# Fitting a minibinder to Stage III sporulation protein D

A surface rich in lysine and arginine poses a double problem: a binder must accommodate the charged tips of these side chains while covering their hydrocarbon stems and the nonpolar residues between them. The target here, Stage III sporulation protein D from Oscillospiraceae, presents such a site. All structures and binding changes described are computational predictions, not experimental observations.

Target sequence: MKERAVRLGEYIAEHGATVRSTARVFGISKSTVHKDISARLPAVQPALYEEVKAIIEKNKQERHIRGGMATKRKYAAQRQREQGR

Starting binder: MSRFEEALAELAEEAGMSKSTYAELLFIYWDAEGDEEAIRDLKEAAKKKGIDPELFKKLLKKYGVDDSVWDQ

Predicted complex (target, then binder):
């Protein structure tokens, strides 16, 4: 029998899913998913935990890249105001 | 490592949090859509874990993270 933490971890690894979407699919809170994958999963299946951690971090890095583009646009606008003063 | 992650790392040391608690906070940050959502979610999570939210706010400011949503 697979523990819930393992089922959550496998879902995330298979789909590249967010914790938010995984929580919705499984009908549980994001807090429960975070606790399962941060505390229980490394105790039960360390290798799967490392895979899931990398996916969550990669998802953040992809959003960070988009956020970096937005930041560059913000800086350009700010620099124009400063130069116009 | 992002400035937000630096703030979380120092929070982990100063609050003496467990590795699993630190990982949980990191995953909340990594899952959030931007720093504003992260601050709201982490403020609530820190309170539930008995971590001083004012210490967290101070560390966000120390590392230059925009914490304007803190009082919202």
């Amino acid at each position: 029998m697979k523990e819930r933490a393992v089922r959550l971890g496998e879902y995330i690894a298979e789909h590249g899913a967010t914790v938010r979407s995984t929580a919705r699919v499984f009908g549980i809170s994001k807090s429960t998913v975070h606790k399962d994958i941060s505390a229980r999963l490394p105790a039960v299946q360390p290798a799967l935990y490392e895979e899931v951690k990398a996916i969550i971090e990669k998802n953040k890095q992809e959003r960070h890249i988009r956020g970096g583009m937005a930041t560059k646009r913000k800086y350009a606008a700010q620099r124009q105001r400063e130069q116009g003063r | 490592m992002s400035r937000f992650e630096e703030a979380l790392a120092e929070l982990a040391e100063e609050a003496g949090m467990s590795k699993s608690t630190y990982a949980e906070l990191l995953f909340i940050y990594w899952d959030a859509e931007g720093d504003e959502e992260a601050i709201r979610d982490l403020k609530e999570a820190a309170k539930k874990k008995g971590i001083d939210p004012e210490l967290f706010k101070k560390l966000l400011k120390k590392y230059g993270v925009d914490d304007s949503v803190w009082d919202q």

Helix 2 of the 72-residue binder supplies most of the starting interface. Its Phe27 and Trp30 lie against target Lys53 and Ile56, while its Asp31 hydrogen-bonds to the backbone of target Val19 and Arg20. From helix 3, binder Glu37 and Asp41 form salt bridges with target Arg20 and Lys30, respectively.

Every substitution is in the binder. Each mutant is built from and compared with the template, meaning the best design so far.

## p.Ser20Glu, p.Leu25Met and p.Trp30Leu

With p.Ser20Glu, p.Leu25Met and p.Trp30Leu in helix 2, predicted affinity decreases sharply. In the template, Ser20 touches target Ala39, Leu25 has no steady partner, and Trp30 spans target Lys53, Ile56, Glu57 and Lys60. The mutant cannot be placed reliably. Leucine probably covers less of this patch than the broad indole ring, although the other substitutions may contribute.

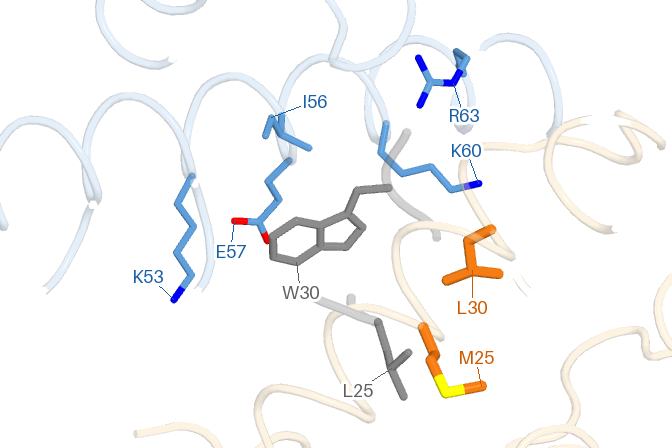
p.Trp30Leu and p.Leu25Met overlaid on the template pose, with old side chains gray, new ones orange and target residues, including Lys53, Ile56 and Lys60, blue. Each close-up shows one of several predicted models, with close polar atoms joined by dashes; the text goes by what most predictions agree on, which may be fewer bonds.

## p.Trp30Leu and p.Asp31Met

Pairing p.Trp30Leu with p.Asp31Met is strongly disfavored by the calculation. No dependable binding geometry emerges. Besides shrinking binder residue 30, the pair removes the carboxylate that engages the backbone of target Val19 and Arg20, a role methionine is poorly equipped to fill.

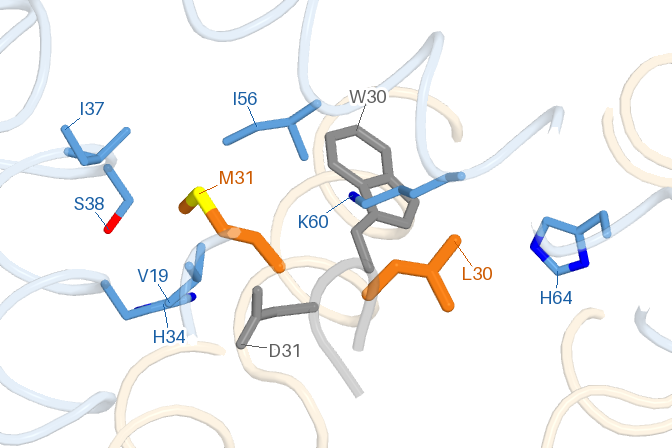
p.Asp31Met and p.Trp30Leu with target Val19, His34, Ile56 and Lys60.

## p.Phe27Lys and p.Glu33Arg

The mutant carrying p.Phe27Lys and p.Glu33Arg is predicted to bind much more weakly. Binder Phe27 originally rests against target Ile37, Ser38, Tyr49, Lys53 and Ile56, while the binder's loop residue Glu33 grazes target Arg20 and Arg63. The new contacts are uncertain, but both substitutions plausibly bring positive charge toward basic residues.

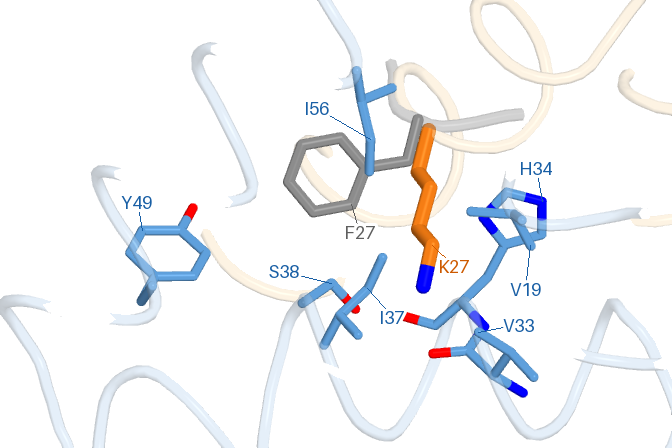
p.Phe27Lys overlaid on the template pose, with target Ile37, Tyr49 and Ile56.

## p.Ala23Arg, p.Phe27Met and p.Ile28Met

After p.Ala23Arg, p.Phe27Met and p.Ile28Met, predicted binding is weaker. In the template's helix 2, Ala23 brushes target Ser38 and Tyr49, and Ile28 leans on target His34. Putting long, flexible side chains here and at binder position 27 may loosen the fit, though the mutant's placement is too uncertain to tell.

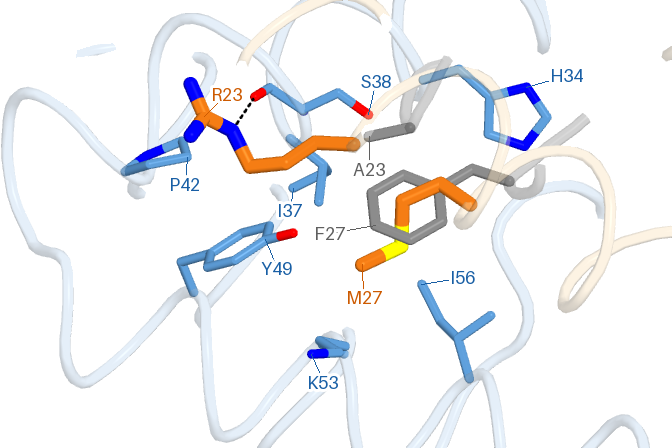
p.Phe27Met and p.Ala23Arg with target Ser38, Tyr49 and Ile56.

## p.Phe27Leu and p.Glu44Lys

With p.Phe27Leu and p.Glu44Lys, predicted affinity increases greatly, and this mutant becomes the template. Binder Leu27 keeps the contacts with target Lys53 and Ile56 but gives up those with target Ile37, Ser38 and Tyr49. Binder residue 44, in helix 3, has no steady target contact before or after. A smaller hydrophobe may let helix 2 settle more comfortably despite touching less, but neither substitution is tested alone.

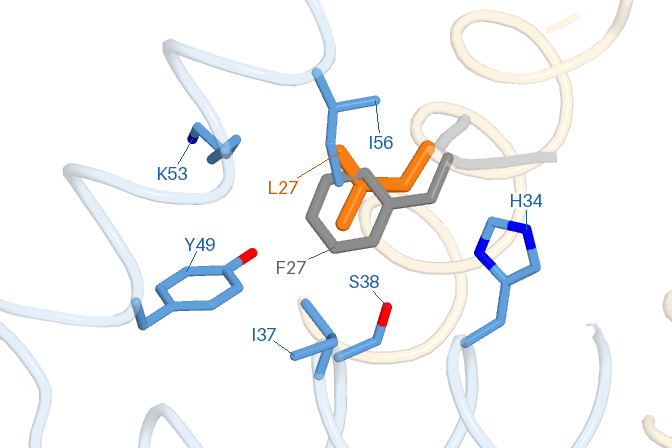
p.Phe27Leu with target Ile37, Tyr49, Lys53 and Ile56.

## p.Leu42Ile, p.Pro53Val and p.Val65Ile

Together, p.Leu42Ile, p.Pro53Val and p.Val65Ile are favored by the calculation, and all are carried forward. They sit in helix 3, helix 4 and a loop, respectively, and neither old nor new residues steadily touch the target. Elsewhere, binder Leu27 gains contact with target Ser38 as binder Glu24 loses it. A subtle adjustment of the binder's fold is a possible explanation.

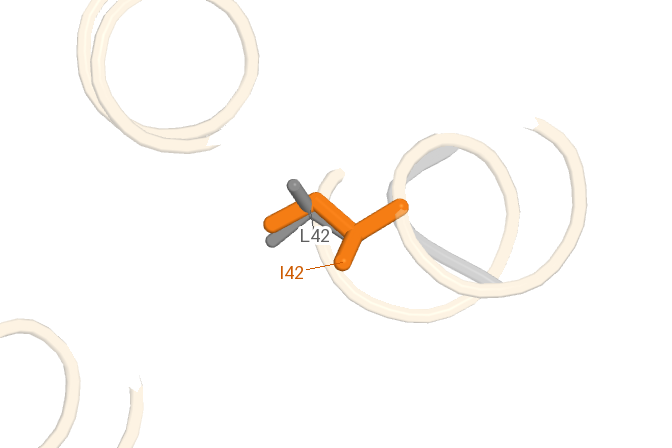
p.Leu42Ile, with no target residue close enough to draw.

## p.Asp31Tyr and p.Glu33Trp

Introducing p.Asp31Tyr and p.Glu33Trp makes predicted binding far weaker. In the current template, Asp31 hydrogen-bonds to the backbone of target Val19 and Arg20, and binder Glu33 forms a salt bridge with that arginine. The mutant has no reliable pose, perhaps because bulky, neutral rings cannot reproduce what these carboxylates do.

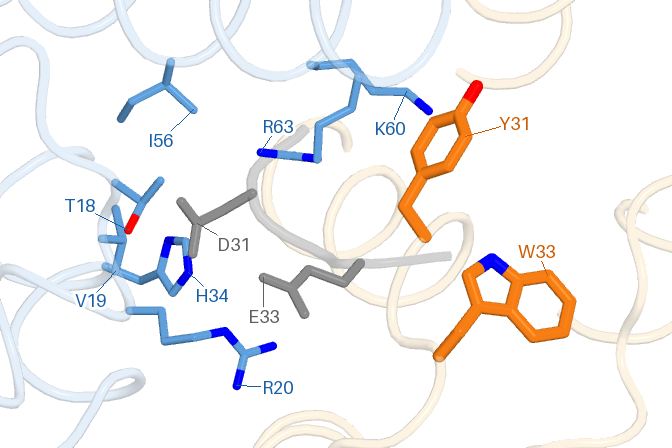
p.Asp31Tyr and p.Glu33Trp overlaid on the template pose, with target Val19, Arg20 and Arg63.

## p.Ile42Leu and p.Lys61Asn

The reversion p.Ile42Leu, combined with p.Lys61Asn in helix 4, greatly decreases predicted affinity. Neither position steadily contacts the target in either form, although binder Glu24 regains its contact with target Ser38. The contacts do not explain so large a loss.

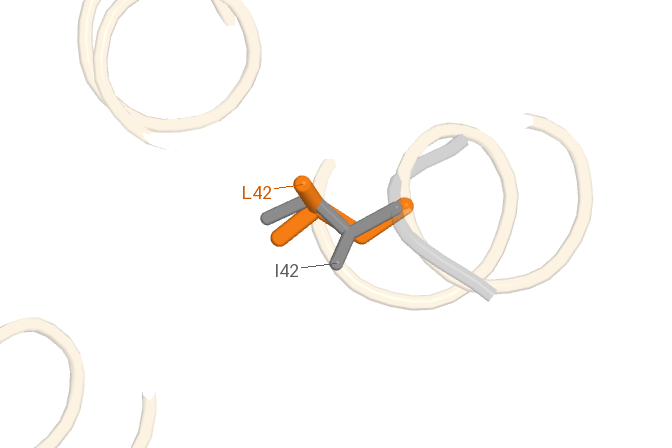
p.Ile42Leu, with no target residue near enough to show.

## p.Trp30Leu and p.Asp31Met on the updated template

Applied to the updated template, p.Trp30Leu and p.Asp31Met are again strongly disfavored by the calculation. Binder Trp30 and Asp31 otherwise reach from target Ile56 and Lys60 across to target Thr18 and Val19, and the mutant's position is unresolved. Changes elsewhere apparently do not relieve the dependence on this pair.

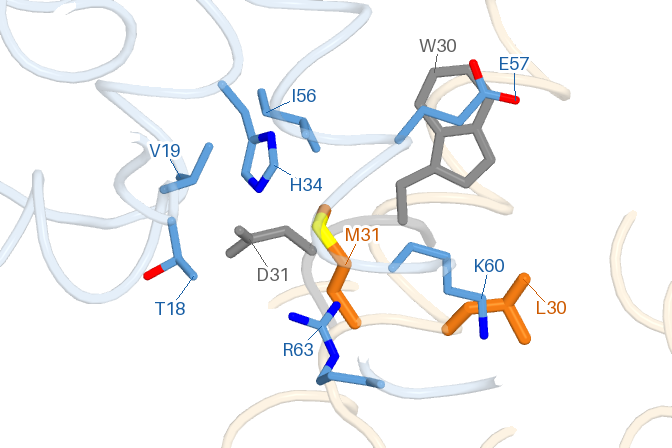
p.Asp31Met and p.Trp30Leu overlaid on the template pose, with target Thr18, Val19, Ile56 and Lys60.

## p.Ala23Val and p.Glu24Asp

With p.Ala23Val and p.Glu24Asp in helix 2, the binder is predicted to bind much more weakly. The old residues only skim the target, whereas binder Val23 meets target Lys53 and binder Asp24 meets target Ser38. Added contact is thus no guarantee of improvement. Valine and aspartate both suit helices less well than the residues they replace, which may account for the cost.

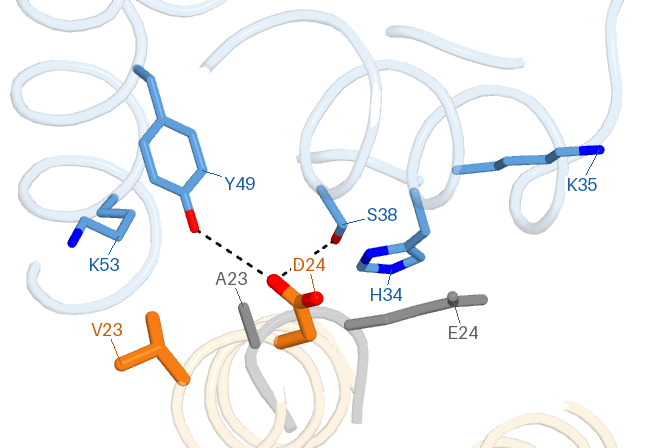
p.Glu24Asp and p.Ala23Val with target His34, Ser38 and Lys53.

## p.Leu27Tyr and p.Ile28Tyr

For p.Leu27Tyr with p.Ile28Tyr, predicted affinity decreases steeply. The template's Leu27 nestles against target Ser38, Lys53 and Ile56, and its Ile28 against target His34. The calculation finds no convincing arrangement for the mutant; adjacent tyrosines may be too bulky, or their hydroxyls costly to bury.

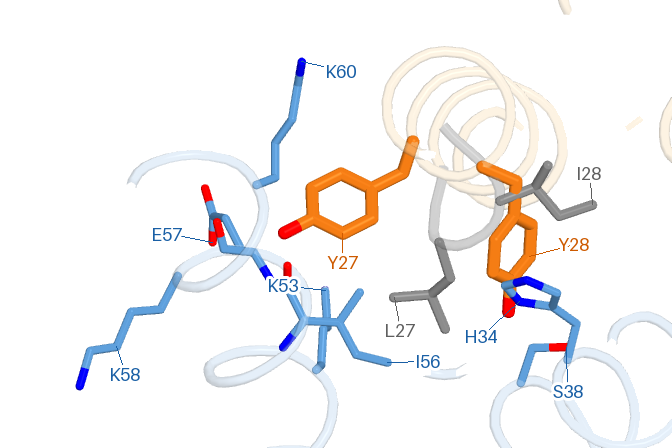
p.Leu27Tyr and p.Ile28Tyr overlaid on the template pose, with target His34, Lys53 and Ile56.

## p.Ser20Glu and p.Ala45Leu

The combination of p.Ser20Glu and p.Ala45Leu is disfavored by the calculation. Binder residue 20 still touches target Ala39, and binder residue 45, in helix 3, still lacks a steady target partner. Binder Glu24 and Asp31 even gain contact with target Ser38 and His34, respectively, so the contacts offer no clear explanation.

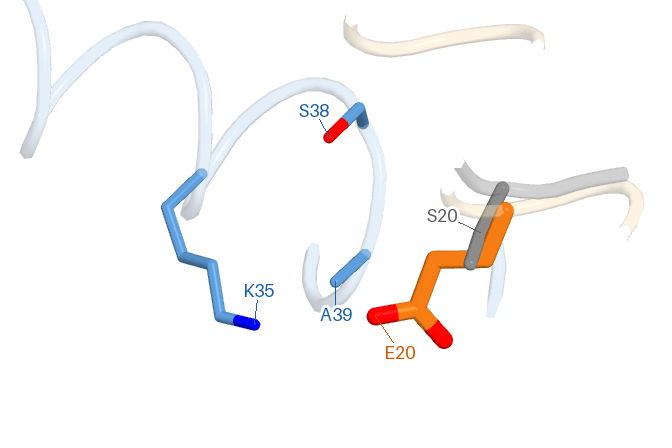
p.Ser20Glu with target Lys35, Ser38 and Ala39.

## p.Glu24Asp, p.Ile28Tyr and p.Asp31Gln

With p.Glu24Asp, p.Ile28Tyr and p.Asp31Gln, predicted binding is much weaker. New contacts cannot be assigned reliably. Glutamine can hydrogen-bond, but it is neutral and longer than aspartate, so it may fit the backbone of target Val19 and Arg20 poorly. The other substitutions, both near target His34, also occur in earlier disfavored mutants and may share responsibility.

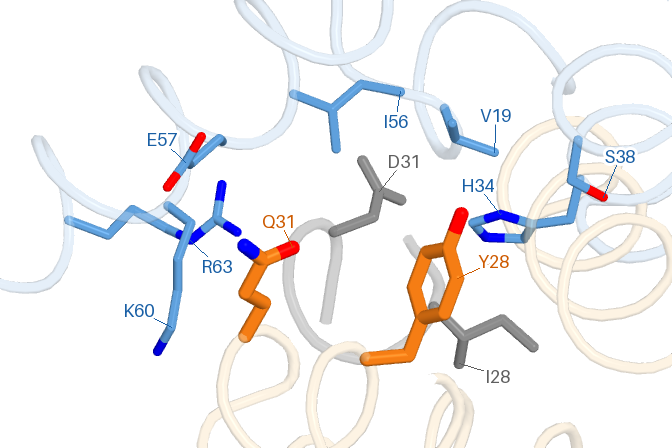
p.Asp31Gln and p.Ile28Tyr overlaid on the template pose, with target Val19, His34 and Arg63.

## p.Ala32Ser and p.Glu37Lys

Making p.Ala32Ser in the loop and p.Glu37Lys in helix 3 sharply decreases predicted affinity. Binder Ser32 keeps the backbone hydrogen bond to target Arg63 and adds a hydrogen bond to target Lys60. However, binder Lys37 replaces salt bridges to target Arg20 and Lys30 with a like charge beside that lysine. Binder Asp41 also loses its salt bridge, and binder Asp31 its bond to the target Arg20 backbone. The charge reversal probably outweighs anything serine adds.

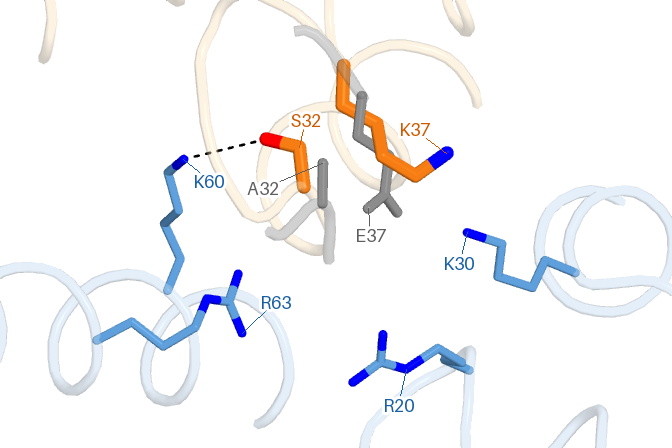
p.Ala32Ser and p.Glu37Lys with target Arg20, Lys30, Lys60 and Arg63.

## p.Ala45Val and p.Asp66Pro

The mutant with p.Ala45Val and p.Asp66Pro is predicted to bind more tightly and becomes the template. Neither position has a steady target contact before or after, but binder Glu33 now rests against its salt-bridge partner, target Arg20. Valine might improve packing around helix 3, or proline might stiffen its loop; the contacts leave the cause open.

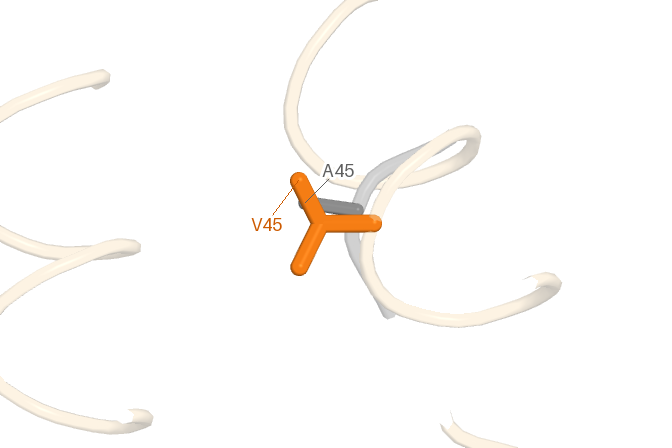
p.Ala45Val, with no target residue within drawing range.

## p.Trp30Ile and p.Glu33Lys

Following p.Trp30Ile and p.Glu33Lys, predicted binding is far weaker. Of the patch that tryptophan covers, binder Ile30 reaches only target Ile56. Binder Lys33 loses the salt bridge to target Arg20 and merely grazes target Arg63. Although binder Asp31 gains a hydrogen bond to target His34, binder Leu27 parts from target Lys53 and Ile56, suggesting that the disruption spreads along helix 2.

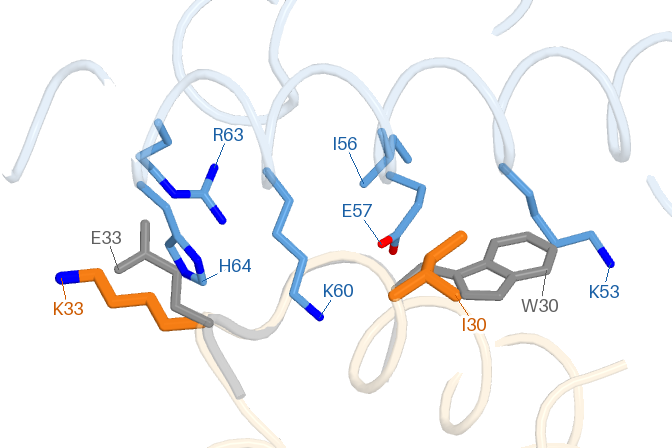
p.Trp30Ile and p.Glu33Lys, with the old binder overlaid on the new pose beside target Ile56, Lys60 and Arg63.

## What this target wants from a binder

The best design overall carries p.Phe27Leu, p.Leu42Ile, p.Glu44Lys, p.Ala45Val, p.Pro53Val, p.Val65Ile and p.Asp66Pro. Its interface is modelled with confidence, and its predicted binding is far stronger than the starting design's.

Final binder: MSRFEEALAELAEEAGMSKSTYAELLLIYWDAEGDEEAIRDIKKVAKKKGIDVELFKKLLKKYGIPDSVWDQ

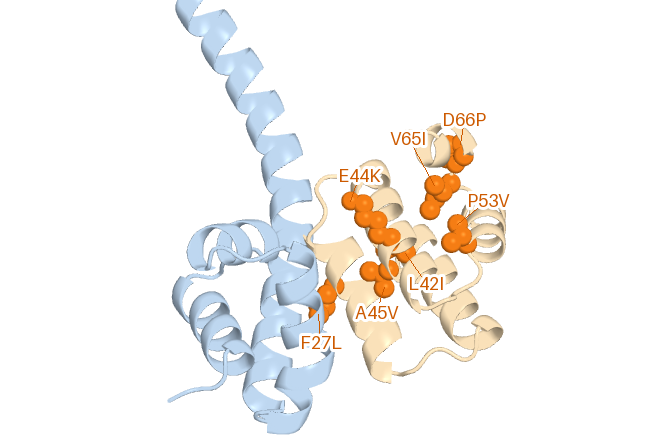
The final complex, with the target pale blue, the binder pale orange and side chains that differ from the start as orange spheres.

The predictions favor a binder helix with a broad tryptophan at position 30 and a compact leucine at 27 over target Lys53 and Ile56, plus an isoleucine at 28 against target His34. They also favor a short carboxylate at binder position 31 for the backbone of target Val19 and Arg20, and acidic residues at binder positions 33, 37 and 41 facing target Arg20 and Lys30. The backbone of binder residues 30 to 32 holds target Arg63.

The calculation disfavors mutants that shrink binder Trp30, replace binder Asp31, put tyrosines at binder positions 27 and 28, or add positive charge at 27, 33 or 37. Positions without direct target contact also deserve attention, since they shift predicted affinity in both directions. Because every mutant combines substitutions, each single-position preference remains an inference.